The target was a putative PIN-family toxin from a Burkholderiales toxin-antitoxin system, or possibly one domain of it: MERSERGAAVVLDTNVVLDWLVFEDPAVRPLADALADGRLSWIATEAMLDELRHVLTRPGLERWSERCAQALESAAAAVRTVEMPACDRPIPVCRDASDQKFIELALACNAPWLLTRDKELLRLARAARAAGTTVCPPAGWRAAG

The starting design was an 80-residue minibinder: QASSESSAEQRAEFERMARQALKYKRELREGRRNGMSSSEARSLRFKLYFLWRELRDRVNSAPSPEGREELRKAYKELRQ

Predicted structure:
């Protein structure tokens, strides 16, 4: 399977998007740079974006309202929204059912990367690697070197 | 952020948020035993994640190494 026309596809779990767009965690700066300059192409389904919107607009975030509003705008500008493709091969099962959509999209789209801090998704790394997807923490992403 | 807070006010706000984070952690643990839905559990995990990040940010933004250590000790005492 060939890479995308601009950069390698990456699936991000919701916490990684928060680290990138809300918290601006220094540990994800190489990832943020790669997304900004097109080396990576962030893909997500509408279900994943619905979760992000729900998280960013929930009550109790008044201290972060400006950052969360900015994060919604940045996400809309950066994401490539896709529909979940049909996938004939078995998808590894995540013990946390709410995270299944992330591994499912990564494998169904043949995305080279799924970036996550979630231990249950990370537990699937060997099975995903066999299918061509690297599952690792965001700090583990490196294009070369 | 428009507010200018005293050191005592900053400490009090830190402790309030830390107590709230510990409360969410307990609710998540108890909810698993009491049949909390995965949707409710996920919502609590995100609330906890935001509080944890805010607490870390306040420690890292403290104006001195002594201030950072003071906040870490305060959190540790609340965990017991």
């Amino acid at each position: 399977m060939e890479r995308s026309e601009r950069g390698a596809a990456v699936v991000l779990d919701t916490n990684v998007v928060l680290d990138w767009l809300v918290f601006e965690d220094p540990a994800v700066r190489p990832l943020a740079d790669a997304l900004a300059d097109g080396r990576l192409s962030w893909i997500a389904t509408e279900a994943m974006l619905d979760e992000l919107r729900h998280v960013l607009t929930r009550p109790g975030l008044e201290r972060w309202s400006e950052r969360c509003a900015q994060a919604l705008e940045s996400a809309a500008a950066a994401v490539r929204t896709v529909e979940m493709p049909a996938c004939d091969r078995p998808i590894p099962v995540c013990r946390d059912a709410s995270d299944q959509k992330f591994i499912e999209l990564a494998l169904a789209c043949n995305a080279p990367w799924l970036l996550t801090r979630d231990k249950e998704l990370l537990r699937l790394a060997r099975a995903a690697r066999a299918a061509g997807t690297t599952v690792c923490p965001p700090a583990g992403w490196r294009a070369a070197g | 952020q428009a507010s200018s807070e005293s050191s005592a006010e900053q400490r009090a706000e830190f402790e309030r948020m830390a107590r709230q984070a510990l409360k969410y952690k307990r609710e998540l643990r108890e909810g698993r035993r009491n049949g909390m839905s995965s949707s409710e559990a996920r919502s609590l995990r995100f609330k906890l994640y935001f509080l944890w990040r805010e607490l870390r940010d306040r420690v890292n933004s403290a104006p001195s190494p002594e201030g950072r250590e003071e906040l870490r000790k305060a959190y540790k005492e609340l965990r017991q």

The site on the target combined a hydrophobic patch (Leu18, Phe23, Val55, Leu61, Trp64, Cys68) with acidic residues (Asp19, Asp25, Glu51, Asp96, Asp99) and the basic Arg58 and Arg63. The binder met it mainly through its second helix. All structures and binding outcomes here were predictions drawn from modelled interfaces, not measurements. Each candidate was compared with its parent, the best design up to that point.

## Candidate 1

With Arg42Ala and Arg58Met, the modelled interface deteriorated sharply, and the binder could not be placed reliably. Its Arg42 had formed salt bridges with target Glu51 and Asp99 and a hydrogen bond to Ser98, all impossible for alanine. That loss probably outweighed any relief of repulsion between binder Arg58 and target Arg63.

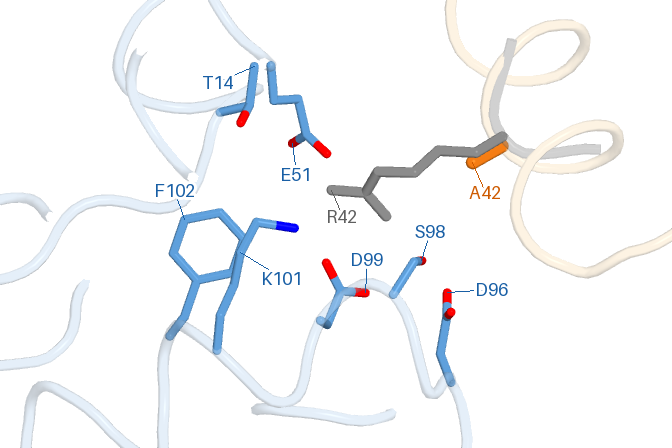
Arg42Ala overlaid on the parent's pose near target Glu51, Ser98 and Asp99, with the old side chain gray, the new one orange and target residues blue. In every panel, a dashed line is a polar contact in that particular model; only those that persist from model to model count as bonds in the text.

## Candidate 2

Met17Phe and Phe50Arg made the modelled interaction much weaker, leaving no dependable pose. Binder Met17 had only grazed target Arg63, whereas Phe50 had nestled against the whole hydrophobic patch. Placing a charge among those nonpolar side chains was the likelier cause.

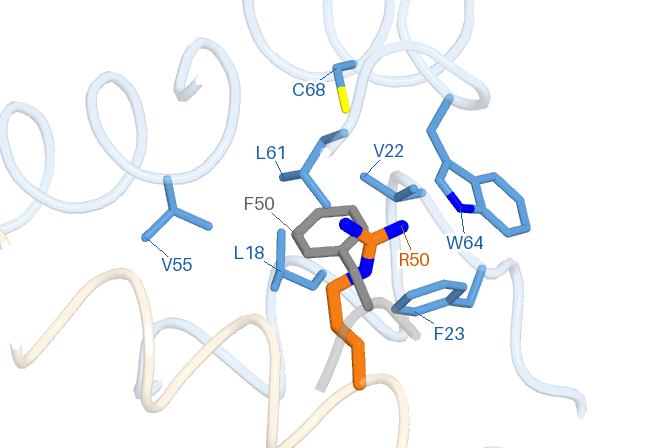
Phe50Arg with target Leu18, Phe23, Leu61 and Trp64.

## Candidate 3

Lys47Gln with Tyr49His also caused a steep deterioration of the modelled interface, and the pose became uncertain. Binder Lys47 had rested against target Arg58, while Tyr49 had touched Asn15, Leu18 and Phe23 and hydrogen-bonded to Asp19. Either shorter side chain might have loosened the fit.

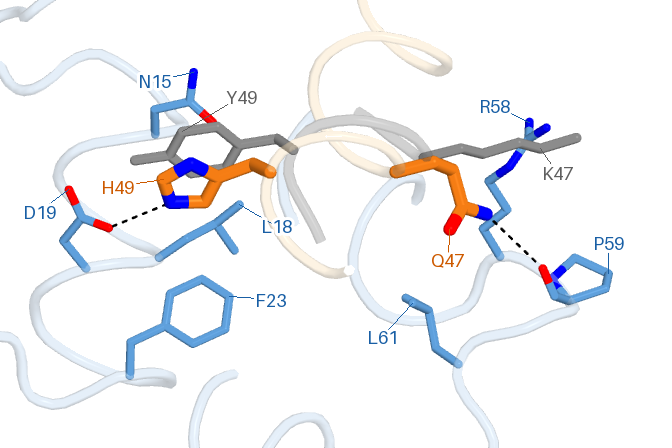
Tyr49His and Lys47Gln with target Asp19, Phe23 and Arg58.

## Candidate 4

Glu13Asp and Phe50Tyr greatly weakened the modelled interaction, again without a trustworthy pose. Shortening binder residue 13 may have broken its salt bridge with target Arg63. Tyrosine kept the ring at 50 but added a hydroxyl, which the hydrophobic patch may have been unable to accommodate.

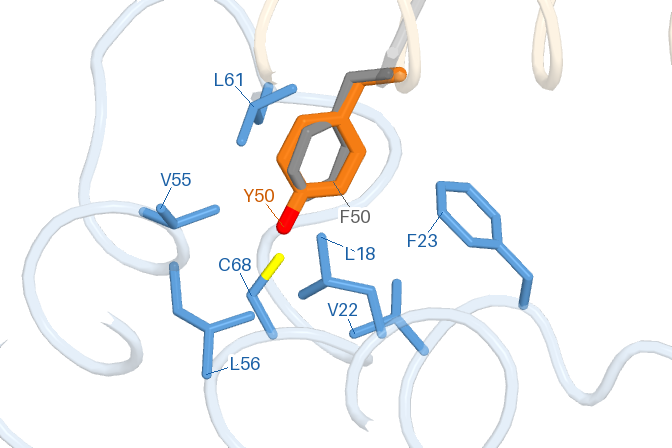
Phe50Tyr with target Leu18, Phe23, Leu61 and Cys68.

## Candidate 5

Ser39Glu and Tyr49His improved the modelled interface, and this candidate became the parent. Binder His49 reproduced the tyrosine's packing and its hydrogen bond to target Asp19, while position 39 made no lasting contact before or after. Binder Phe46 even lost its packing against target Leu18, as did Arg53 against Asp25, so the contacts did not explain the gain. Histidine was evidently acceptable here, casting suspicion on Lys47Gln in candidate 3.

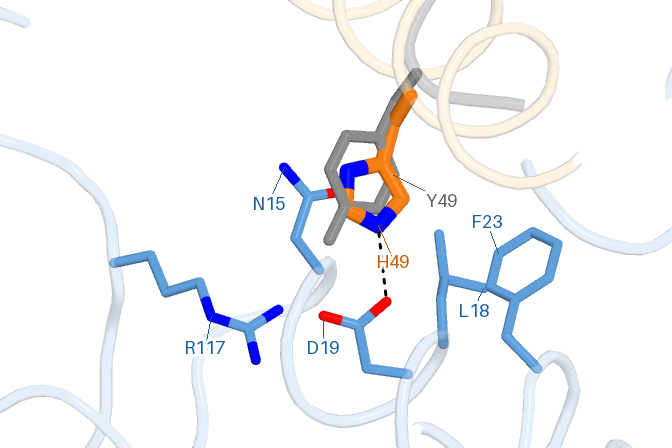
Tyr49His with target Asn15, Leu18, Asp19 and Phe23.

## Candidate 6

The combination of Arg42Glu and Glu54Gln left the modelled interaction far weaker and the binder's position unresolved. The first mutation put a negative charge where arginine had paired with target Glu51 and Asp99, presumably turning attraction into repulsion. The second removed the charge behind a salt bridge to target Arg63.

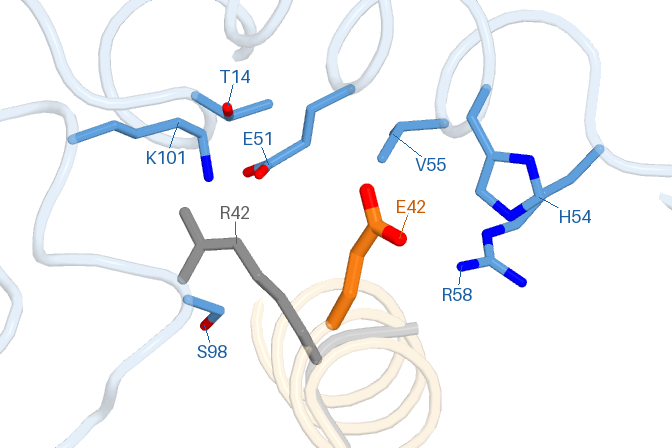
Arg42Glu with target Glu51, Ser98 and Lys101.

## Candidate 7

Ser38Leu and Arg42Lys left the modelled interface essentially unchanged and were not retained. Binder Leu38 merely brushed target Ala97, giving up serine's hydrogen bonds to Asp96 and the Ser98 backbone. Binder Lys42 lost the salt bridge to target Asp99 but kept the one to Glu51, suggesting that a positive charge there sufficed.

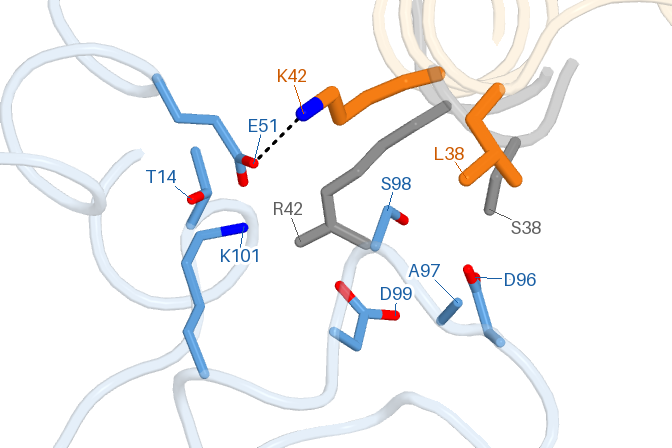
Arg42Lys and Ser38Leu with target Glu51, Asp96, Ser98 and Asp99.

## Candidate 8

After Glu13Trp and Glu54Trp, the modelled interface deteriorated severely. The binder adopted a different pose, with its Trp13 against target Glu51 and His54 and its Trp54 against Val55, Arg58 and Leu61. This new packing apparently could not replace the original arrangement, in which binder Glu54 had paired with target Arg63 and hydrogen-bonded to Trp64.

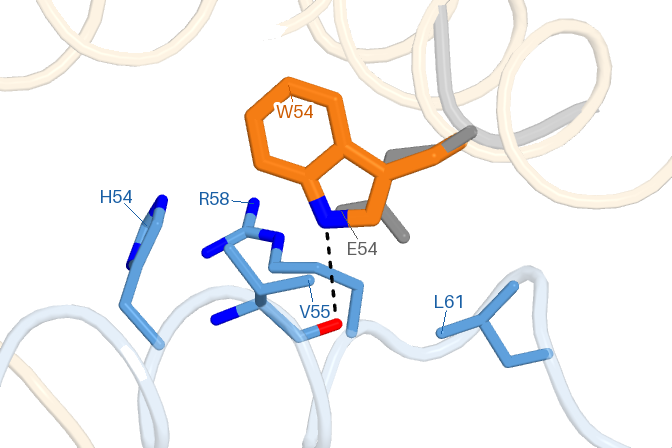
Glu54Trp with target Val55, Arg58 and Leu61, the old binder overlaid on the new pose.

## Candidate 9

Met17Trp and His49Lys produced a much weaker modelled interaction. Binder Trp17 leaned on target Arg63. Binder Lys49 formed a salt bridge with target Asp19, but lost the packing against Asn15 and Leu18 and lay near the positive Arg117. The pose shifted, adding some contacts but costing binder Arg42 its packing against target Glu51 and Ser98. A ring seemed to suit position 49 better than a flexible cation.

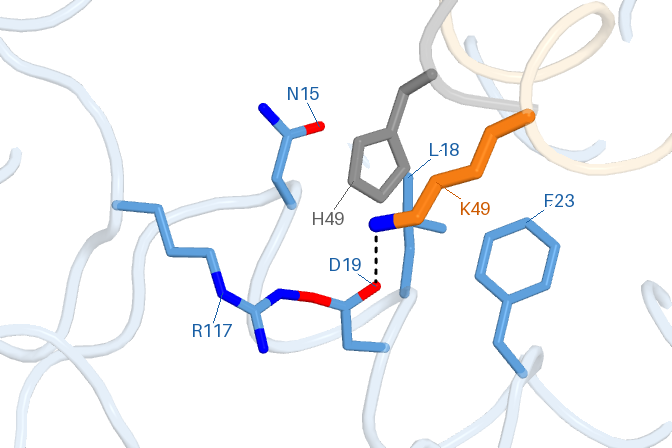
His49Lys with target Asp19, Phe23 and Arg117.

## Candidate 10

The modelled interaction grew stronger with Arg32Tyr and Ala41Arg, and both were carried forward. Neither position had previously held a stable contact. Now binder Tyr32, on the first helix, lay against target Arg95, and binder Arg41 paired with target Asp96. Binder Arg45 gained salt bridges to target Asp99 and Asp118, although Lys47 lost contact with target Arg58. Fuller engagement of the acidic region plausibly accounted for the gain.

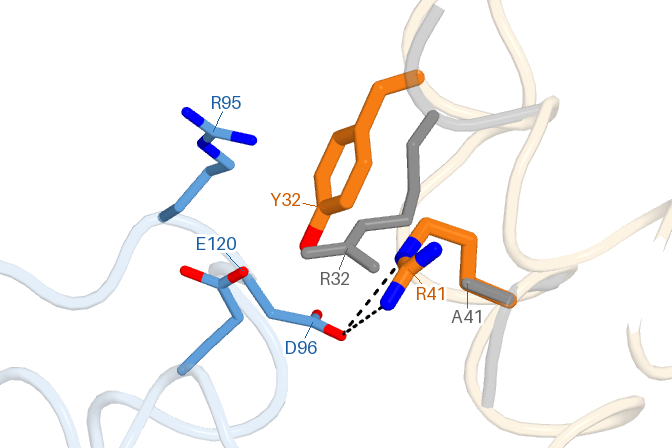
Arg32Tyr and Ala41Arg with target Arg95, Asp96 and Glu120, the old binder overlaid on the new pose.

## Candidate 11

Ser43Glu and Arg53His improved the modelled interface, giving a new parent. Binder Glu43 packed against and hydrogen-bonded to target His54, where serine had made no consistent contact. Binder His53 exchanged arginine's salt bridges to target Asp19 and Asp25 for a hydrogen bond to Asp19 and packing against Asp25, while still touching Phe23. It also removed a positive charge near target Arg117, and binder Tyr32 gained contact with Asp96. Either mutation could have driven the improvement.

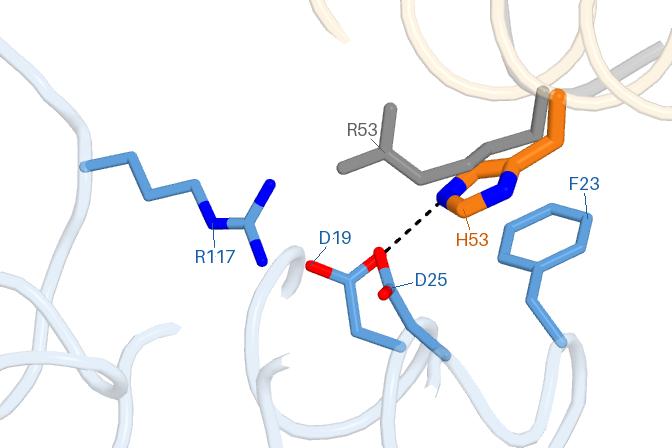
Arg53His with target Asp19, Phe23, Asp25 and Arg117.

## Candidate 12

Arg42Lys and Asp57Glu made little difference to the modelled interaction, so the parent was kept. Binder Lys42 retained the salt bridge to target Glu51 and added another to Asp99, plus hydrogen bonds to Ser98. Binder Glu57 paired with target Arg63 as aspartate had. Preserving both charges appeared to matter more than the extra contacts.

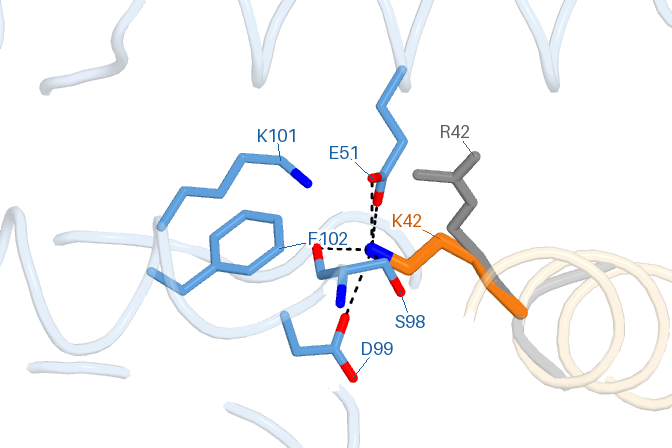
Arg42Lys with target Glu51, Ser98 and Asp99.

## Candidate 13

With Asp57Glu and Pro63Lys, the modelled interface held level, and neither was adopted. The longer binder Glu57 kept its salt bridge to target Arg63 and also reached Arg67 and Trp64, without evident benefit. Binder position 63, in a loop, had no persistent target contact with either residue.

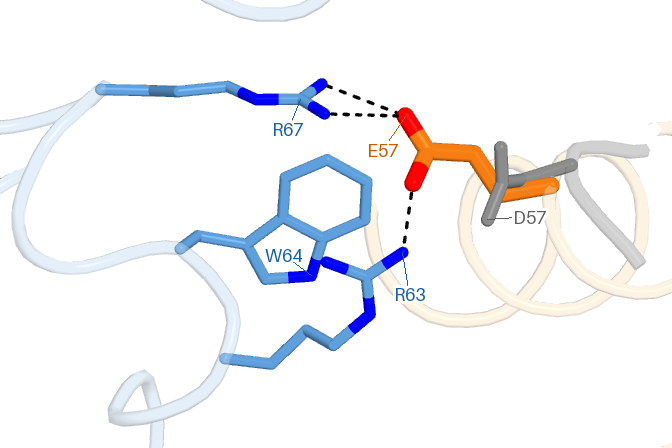
Asp57Glu with target Arg63, Trp64 and Arg67.

## Candidate 14

Asp57Glu with Ser64Thr likewise left the modelled interaction about the same, and the parent stood. Binder Glu57 again reached target Arg63, Arg67 and Trp64, while loop position 64 stayed out of the interface. The additional salt bridge may have been too exposed to water to contribute much.

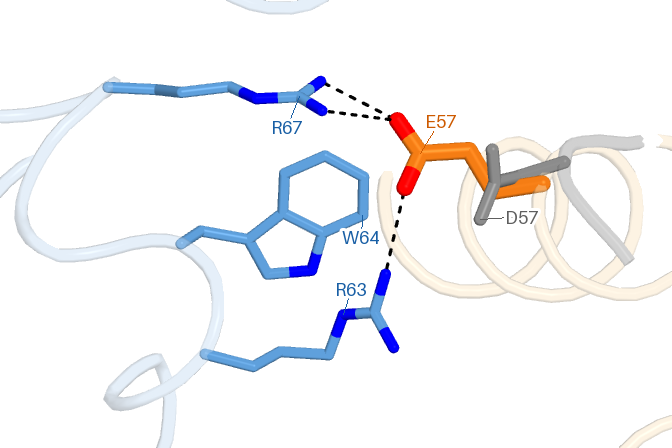
Asp57Glu beside target Arg63, Trp64 and Arg67.

## Candidate 15

His53Trp and Arg56His had no appreciable effect on the modelled interface and were set aside. Binder Trp53 preserved histidine's contacts, including the hydrogen bond to target Asp19, and extended to Trp64. Binder His56 lost arginine's salt bridge to target Asp25. The two effects may have cancelled, or both may have been small.

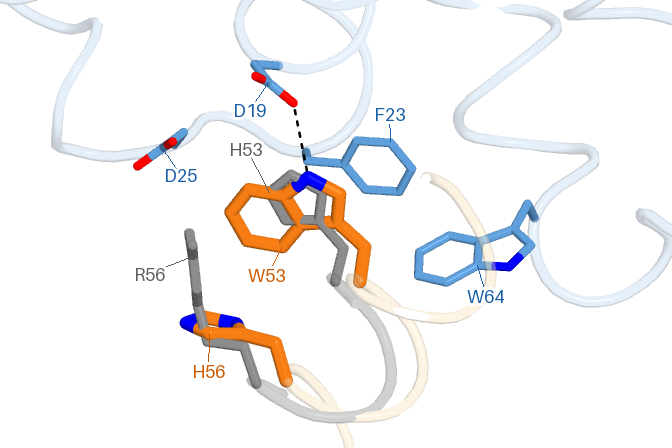
His53Trp and Arg56His with target Asp19, Phe23, Asp25 and Trp64.

## Candidate 16

Tyr32Asp and Glu43Tyr weakened the modelled interaction drastically and were discarded. Binder Tyr32 had packed against target Arg95, Asp96 and Glu120 and hydrogen-bonded to Asp96. Aspartate kept none of this and may have been repelled by the acids. Binder Tyr43 touched target Arg58 instead of His54. Binder Ser38 also lost contacts with target Ala97 and Ser98, and Arg41 its salt bridge to Asp96, suggesting that this whole edge had loosened.

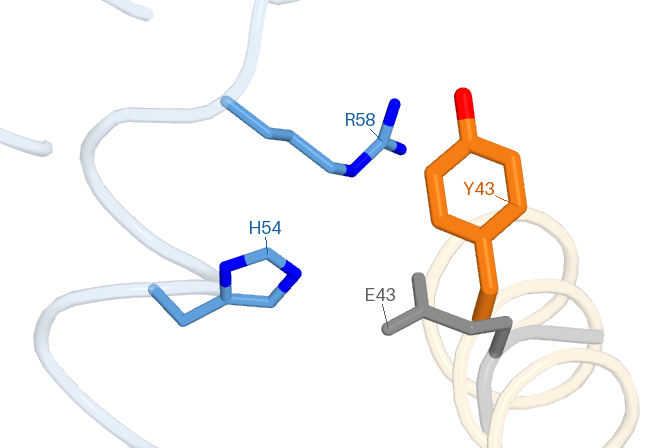
Glu43Tyr with target His54 and Arg58.

## The resulting design

Candidate 11 was the best design overall, carrying Arg32Tyr, Ser39Glu, Ala41Arg, Ser43Glu, Tyr49His and Arg53His. Its modelled interface was greatly improved over the start and was predicted with confidence.

Its sequence was: QASSESSAEQRAEFERMARQALKYKRELREGYRNGMSSEERRELRFKLHFLWHELRDRVNSAPSPEGREELRKAYKELRQ

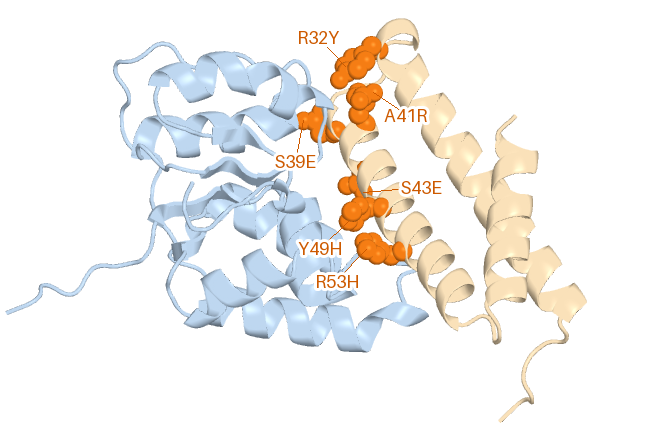
The final complex, with the target pale blue, the binder pale orange and side chains that differ from the start as orange spheres.

Because mutations came in pairs, individual contributions remained inferences. The predictions favored a hydrophobic core, with binder Phe50 in the target's nonpolar patch and Phe46 beside it against Thr14, Asn15, Glu51 and Val55. At binder positions 49 and 53 they favored rings able to touch target Phe23 while hydrogen-bonding to Asp19. Histidine served at both, and tryptophan was tolerated at 53.

Around this core, the predictions favored complementary charges: binder arginine or lysine at 42 for target Glu51, Arg41 and Arg45 for the acidic region around Asp96, and Glu54 with either acid at 57 for Arg63. Binder Tyr32 against target Arg95 and Asp96, and binder Glu43 against target His54, extended the interface.

The predictions disfavored designs that placed a charge or hydroxyl at binder position 50, removed or reversed the charge at 42, took the acid from 54, put lysine at 49, or gave up Tyr32 and Glu43 together. Simply adding contacts at already matched positions brought no predicted gain.